Biochemist: The target is an Lrp/AsnC family leucine-responsive transcriptional regulator from Thermomonospora: MRAQIAVVDPAAAGRPLTMIVTVEIDRRGPQDPAALDRWLAAEPAVQQAWQVAGDADYTLVATARDAAGYRAFLRRLVAENPAVVRCRSGMVLETVKRGLAVPVEDD

The starting nanobody, numbered sequentially, is: QVQLQESGGGLVQAGGSLRLSCAVSGSGFRIEFVDWYRQAPGKQRELVASLSSDGSTNYADSVKGRFTITRDNAKNTVYLQMNSLKPEDTAVYYCHAKVENLLVPGEYNVYWGQGTQVTVSS

A model of the two together, with the target as the first chain:
């Protein structure tokens, strides 16, 4: 077991806007490849972040108070991370399932 | 689509000046940042100057006081005025824009120009 945490409703915490963000980076550039990872790990608006295979290089879950807060987050992401070449945002309209549980086999 | 066209590069003697231009063409976008980068042979690409949509500027320490970034909104063009040029300023200079897609809010894209060579002779 890595941690025990409370799973809080983001809206109840004053952050009702949840966004699914995809990020593409320029892997051919000379930038430190770990710089974006460190930025994402330290960013409070980023709840989760993964490097992924496919059309994007990263997928993020971000929360914000409102659209202006989210836009400010995006501006910081692209301003402070020169490797980023594209971001796309998907607004979560309704949460169907949210959690960290992983099925564990009983024996 | 957004396209960037650099101009104004060339050969100049040390102590001289050049003004680089980056013309931004296309529709359906809002420019958030326009930056100038440079890359000398065998070196990493480095940020030289940045201009955000709110008018804020940022400069690399190596060019502060010598280079000035400005924008002409009517021409949708960003300039880099380079004064007191030194041989170490020799590099390919790239225009770099971070833009928001007005048709798909929350989508950001980055565009690069092809680069313009600046050579400063001693």
């Amino acid at each position: 077991m890595r941690a025990q945490i409370a799973v809080v409703d983001p809206a109840a915490a004053g952050r009702p806007l949840t966004m699914i963000v995809t990020v593409e980076i320029d892997r051919r550039g000379p930038q430190d490849p770990a710089a974006l990872d460190r930025w994402l790990a330290a960013e409070p608006a980023v709840q989760q972040a993964w490097q992924v295979a496919g059309d994007a290089d990263y997928t993020l879950v971000a929360t914000a108070r409102d659209a202006a807060g989210y836009r400010a987050f995006l501006r910081r992401l692209v301003a402070e991370n020169p490797a980023v070449v594209r971001c796309r945002s998907g607004m979560v309209l309704e949460t169907v399932k949210r959690g960290l549980a992983v099925p564990v086999e009983d024996d | 689509q957004v396209q960037l066209q650099e101009s104004g590069g060339g050969l100049v003697q040390a102590g001289g000046s050049l003004r680089l231009s980056c013309a931004v063409s296309g529709s359906g976008f809002r420019i958030e940042f326009v930056d100038w980068y440079r890359q000398a042979p065998g070196k990493q690409r480095e940020l030289v100057a940045s201009l955000s949509s709110d008018g804020s500027t940022n400069y690399a320490d190596s060019v502060k006081g010598r280079f000035t970034i400005t924008r002409d909104n009517a021409k949708n063009t960003v300039y880099l005025q380079m004064n007191s040029l030194k041989p170490e300023d020799t590099a390919v200079y790239y225009c770099h824009a971070k833009v928001e897609n007005l048709l798909v809010p929350g989508e950001y894209n980055v565009y690069w120009g092809q680069g313009t060579q600046v050579t400063v002779s001693s």

Where do they meet?

Structural biologist: At a target helix carrying R71, L74, R75, V78 and A79, and the strand from V85 to S89. The nanobody's CDR3 pairs with that strand backbone to backbone, while CDR1 meets the helix. All structures and binding effects here are predictions, with nothing made or measured.

Biochemist: What does S53→Y/Y108→H do?

Structural biologist: Predicted affinity is essentially unchanged, so the starting design remains the current lead. In CDR2, S53 only grazes the target's R75, and tyrosine finds no lasting partner. In CDR3, H108 keeps the backbone bond to C87 but loses tyrosine's packing against L74 and V78. The pose shifts, trading CDR1 contacts for others.

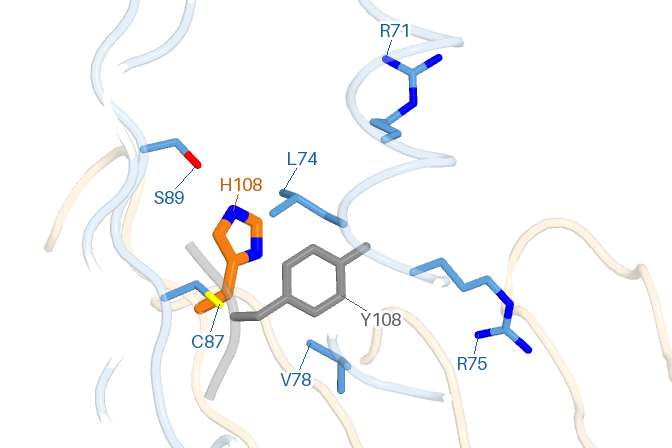
Y108→H near target residues L74, V78 and C87, with the old side chain gray, the new one orange and the target's residues blue. Throughout, dashed lines are the polar contacts of just the one model drawn; the text follows the consensus of the predictions, so the two can differ.

Biochemist: And R30→W/N109→E?

Structural biologist: This variant scores below the current lead. It removes a CDR1 charge lying unfavorably near the target's R71, but also replaces the asparagine that hydrogen-bonds to R86. No reliable pose emerges to show which matters.

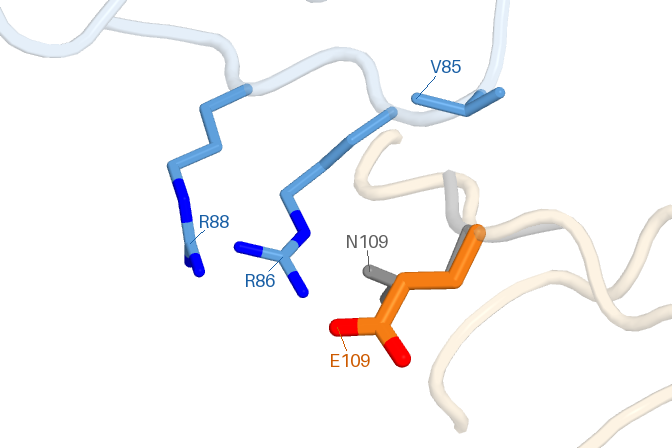
N109→E with target residues V85, R86 and R88.

Biochemist: What about K98→Y/Y108→H?

Structural biologist: Predicted affinity is much higher, and this becomes the current lead. In CDR3, Y98 gives up lysine's hydrogen bond to the target's V78 backbone but still rests against V78, while H108 holds C87. The pose shifts, and the binder's S50 and S52 hydrogen-bond to R75. An uncharged residue at 98 plausibly suits this greasy, arginine-flanked patch, though neither mutation is isolated.

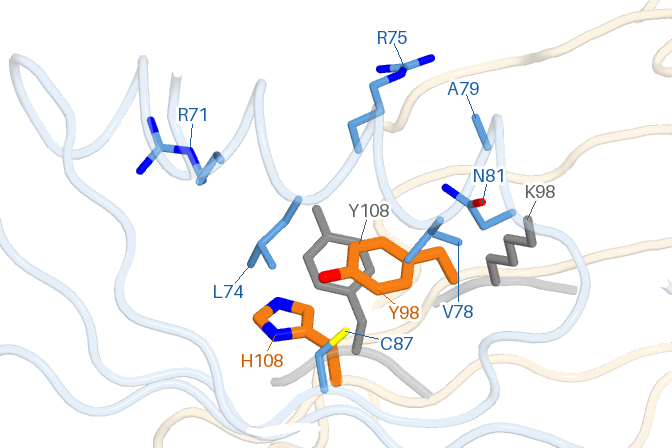
K98→Y/Y108→H with target residues including L74, R75, V78 and C87.

Biochemist: How does F33→S/Y98→K fare?

Structural biologist: It is predicted to diminish binding sharply, and its placement is uncertain. The binder's F33, in CDR1, lies against R75 and V78, and Y98 against V78. Replacing both rings with polar side chains probably strips the helix of hydrophobic cover.

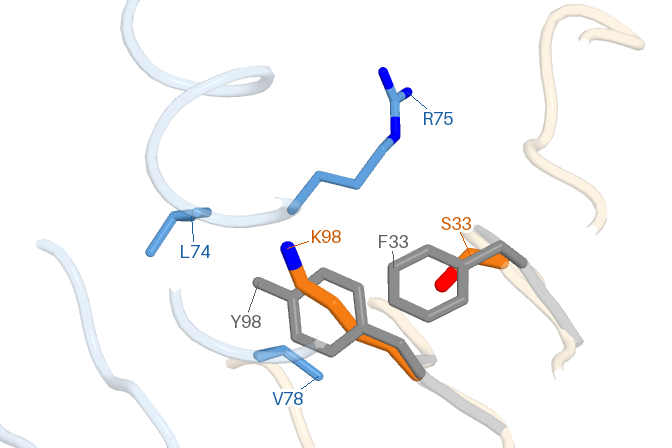
F33→S/Y98→K with target residues L74, R75 and V78.

Biochemist: What happens with E107→V/H108→E?

Structural biologist: It scores far below the current lead. The binder's E107 forms salt bridges with R86 and R88, whereas valine merely brushes S89. E108 bonds to the backbone of S89 instead of C87, so the strand pairing appears to slip, and Y98 leaves V78.

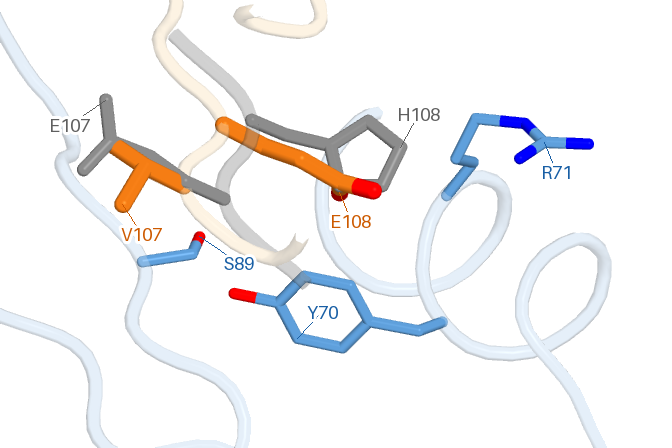
E107→V/H108→E with target residues Y70, R71 and S89, the old binder laid onto the new pose.

Biochemist: And E107→K alone?

Structural biologist: Predicted affinity is much lower, with no dependable pose. Lysine would put a positive charge beside the target's R86 and R88, likely turning attraction into repulsion.

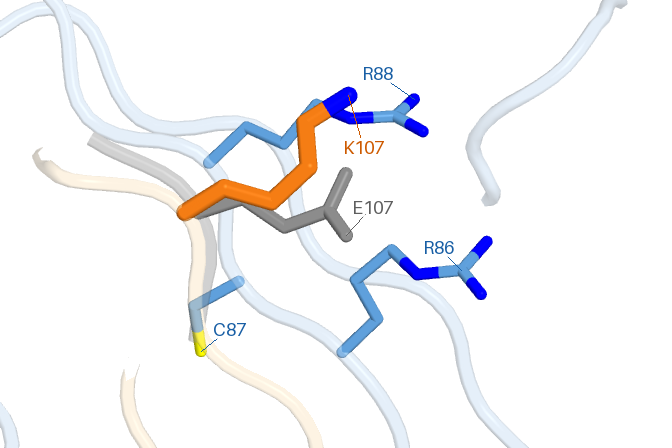
E107→K with target residues R86, C87 and R88, the variant laid onto the earlier design's pose.

Biochemist: What comes of S50→G/Y98→M?

Structural biologist: The pair is predicted to boost binding and becomes the current lead. Glycine at 50, in CDR2, forfeits a hydrogen bond to the target's R75. However, M98 reaches L74, R75 and V78, where tyrosine meets only V78. The binder's F33 also gains A79, H96 gains V78, and H108 gains L74. Flexible methionine may fit the helix better, but the mutations share the credit.

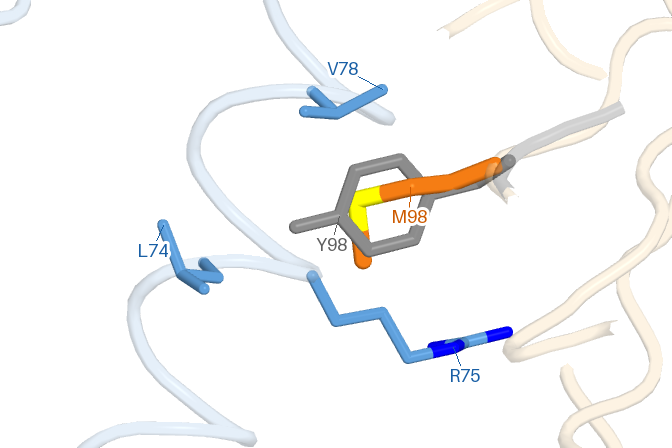
Y98→M with target residues L74, R75 and V78.

Biochemist: How about H108→G/V110→W?

Structural biologist: Predicted affinity is lower. In the current lead, CDR3's V110 nestles against the target's V78, V84 and V85 and bonds to the V85 backbone. The variant docks differently, with W110 against Y70, L74 and S89, and G108 just skimming M91. Both positions lose their backbone bonds, perhaps because tryptophan is too bulky or glycine too flexible.

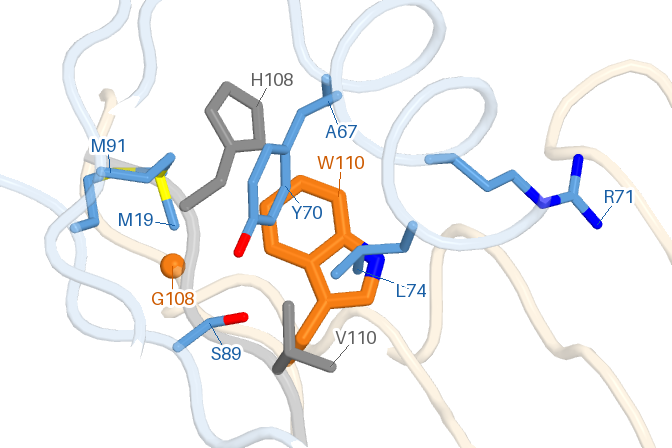
H108→G/V110→W with target residues including Y70, L74, S89 and M91, the old binder laid onto the new pose.

Biochemist: What does G106→S do?

Structural biologist: It scores below the current lead. This CDR3 position keeps its backbone bond to the target's S89, although F33 loses touch with A79. The loop may prefer a backbone shape that glycine adopts more easily.

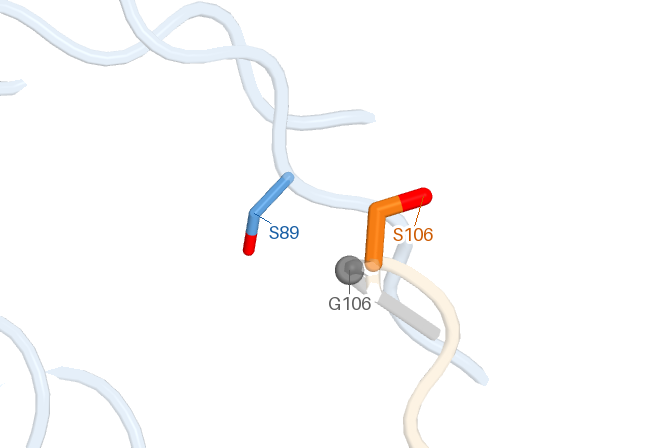
G106→S with target residue S89.

Biochemist: And F33→N/V110→G?

Structural biologist: Predicted affinity falls a long way, and no pose is trustworthy. The binder's F33 covers R75, V78 and A79, and V110 covers V78, V84 and V85. Asparagine and glycine presumably weaken both hydrophobic anchors at once.

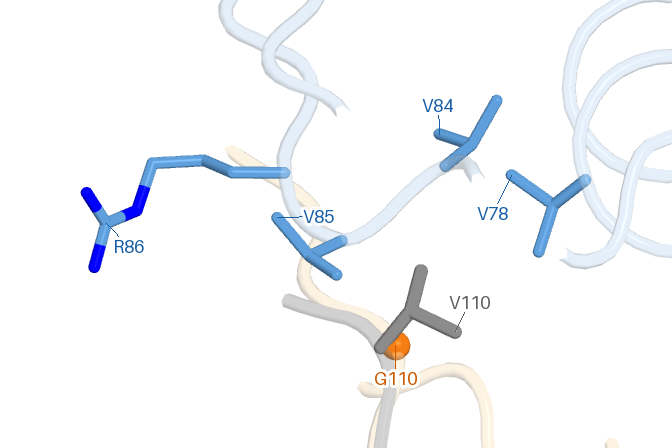
V110→G with target residues V78, V84, V85 and R86, the variant laid onto the earlier design's pose.

Biochemist: Where does G50→A/G106→K land?

Structural biologist: It scores well below the current lead, by a large margin that the contacts don't explain. Neither residue at 50 holds the target, and K106 keeps the S89 backbone bond while adding packing there. Losing glycine's flexibility, or adding positive charge near an arginine-rich strand, could contribute.

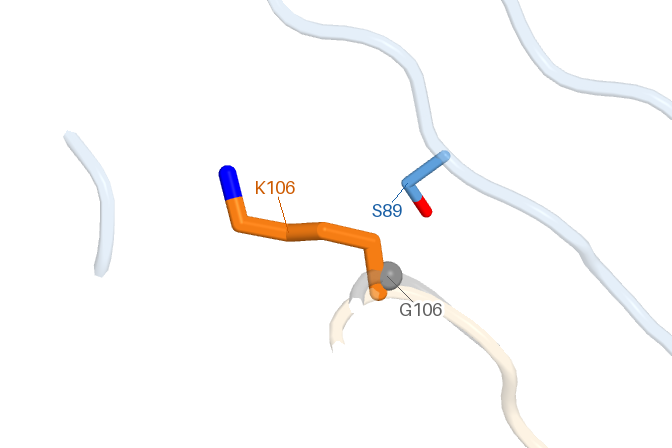
G106→K with target residue S89.

Biochemist: What about F33→Y?

Structural biologist: That is predicted to diminish binding. Tyrosine retains the target's R75 but lets go of V78 and A79, and the binder's M98 loses L74. The added hydroxyl seems ill-suited to this nonpolar stretch of helix.

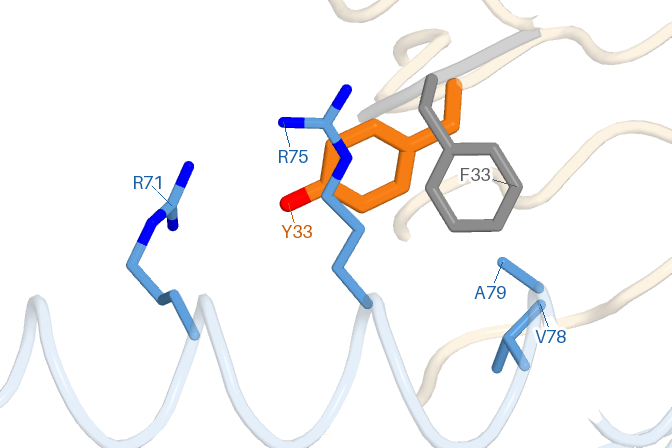
F33→Y with target residues R71, R75, V78 and A79.

Biochemist: And S52→L/H108→Y?

Structural biologist: Predicted affinity is lower. In CDR2, L52 leans on the target's R75 as serine does, and Y108 matches histidine's contacts with L74 and C87. Those unchanged partners offer no explanation.

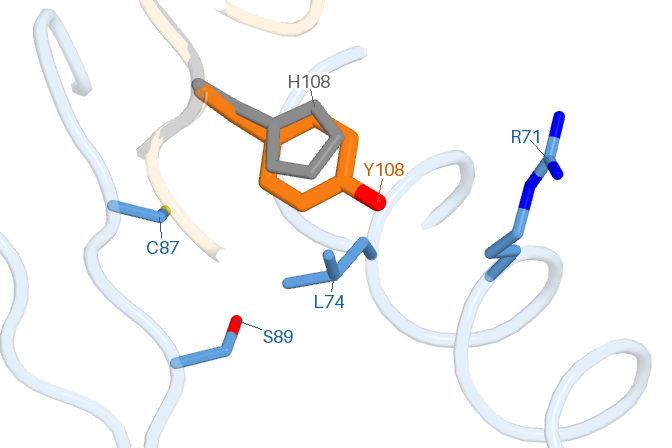
H108→Y with target residues R71, L74, C87 and S89.

Biochemist: How does N109→S compare?

Structural biologist: It scores below the current lead. Asparagine hydrogen-bonds to the target's R86, while serine, probably too short, makes only glancing contact with V85 and R86. The binder's F33 also loses A79.

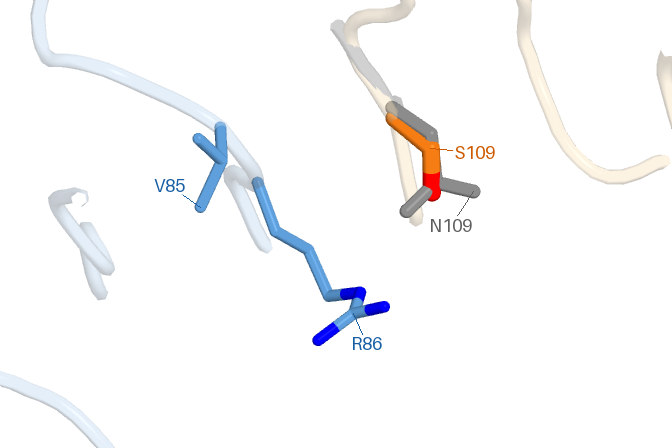
N109→S with target residues V85 and R86.

Biochemist: What happens with F33→L?

Structural biologist: Predicted affinity is higher, making this the current lead. Leucine preserves the contacts with the target's R75, V78 and A79, and the framework's Y37 now rests on P82. A smaller, still nonpolar side chain may let the nanobody settle closer.

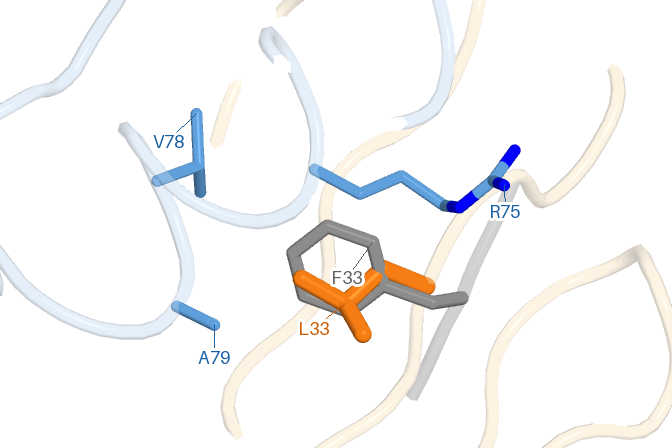
F33→L with target residues R75, V78 and A79.

Biochemist: And S53→D/M98→P?

Structural biologist: This is predicted to diminish binding greatly. D53 turns a hydrogen bond with the target's R75 into a salt bridge, but the binder's E32 loses its own bridge there. P98 touches only V78, abandoning L74 and R75, and L33 comes off V78. Proline's short reach and rigid backbone could outweigh the new charge pair.

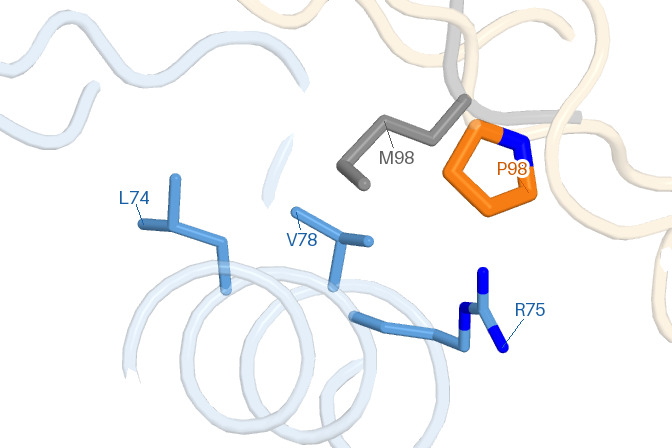
M98→P with target residues L74, R75 and V78.

Biochemist: What does H108→W/V110→M give?

Structural biologist: It scores below the current lead. W108 spreads over the target's A67, Y70, R71 and L74, but its backbone partner moves from C87 to S89, and that of position 110 from V85 to C87. The pairing slides by two residues, and L33 loses V78 and A79. The larger side chains apparently gain contact at the cost of the original alignment.

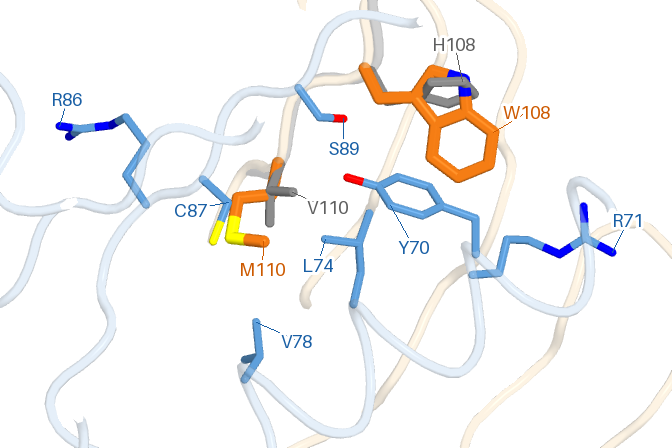
H108→W/V110→M with target residues including Y70, L74, C87 and S89, the old binder laid onto the new pose.

Biochemist: Which design is best overall?

Structural biologist: The one carrying F33→L/S50→G/K98→M/Y108→H, which scores far above the start and has a confidently predicted interface: QVQLQESGGGLVQAGGSLRLSCAVSGSGFRIELVDWYRQAPGKQRELVAGLSSDGSTNYADSVKGRFTITRDNAKNTVYLQMNSLKPEDTAVYYCHAMVENLLVPGEHNVYWGQGTQVTVSS

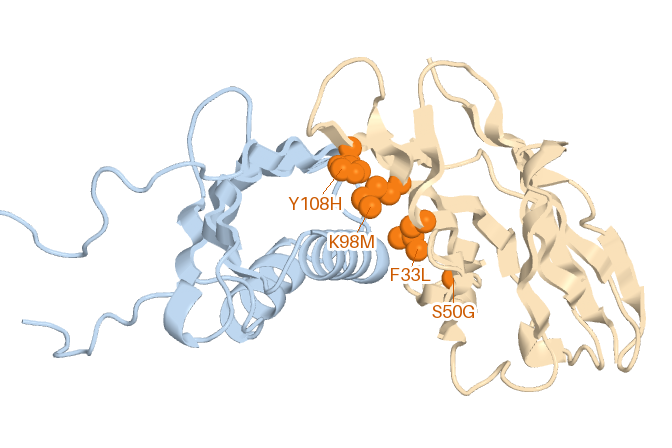
The final complex, target pale blue and binder pale orange, with side chains that differ from the start as orange spheres.

Biochemist: So what does this target want from a binder?

Structural biologist: The predictions favor a CDR3 paired with the target's strand, with G106 opposite S89, H108 opposite C87 and V110 opposite V85. Along it, they favor an acidic residue at 107 for R88 and asparagine at 109 for R86. On the helix, they favor medium-sized nonpolar side chains, L33 and M98, covering L74, V78 and A79, while the binder's E32, S53 and D54 offer acidic or polar partners to R75.

They argue against positive charge at 107, replacing glycine at 106, shortening 109 to serine, and polar groups at 33. Judging only from paired mutations, lysine or proline at 98, and glycine or bulky residues at 108 and 110, also look best avoided.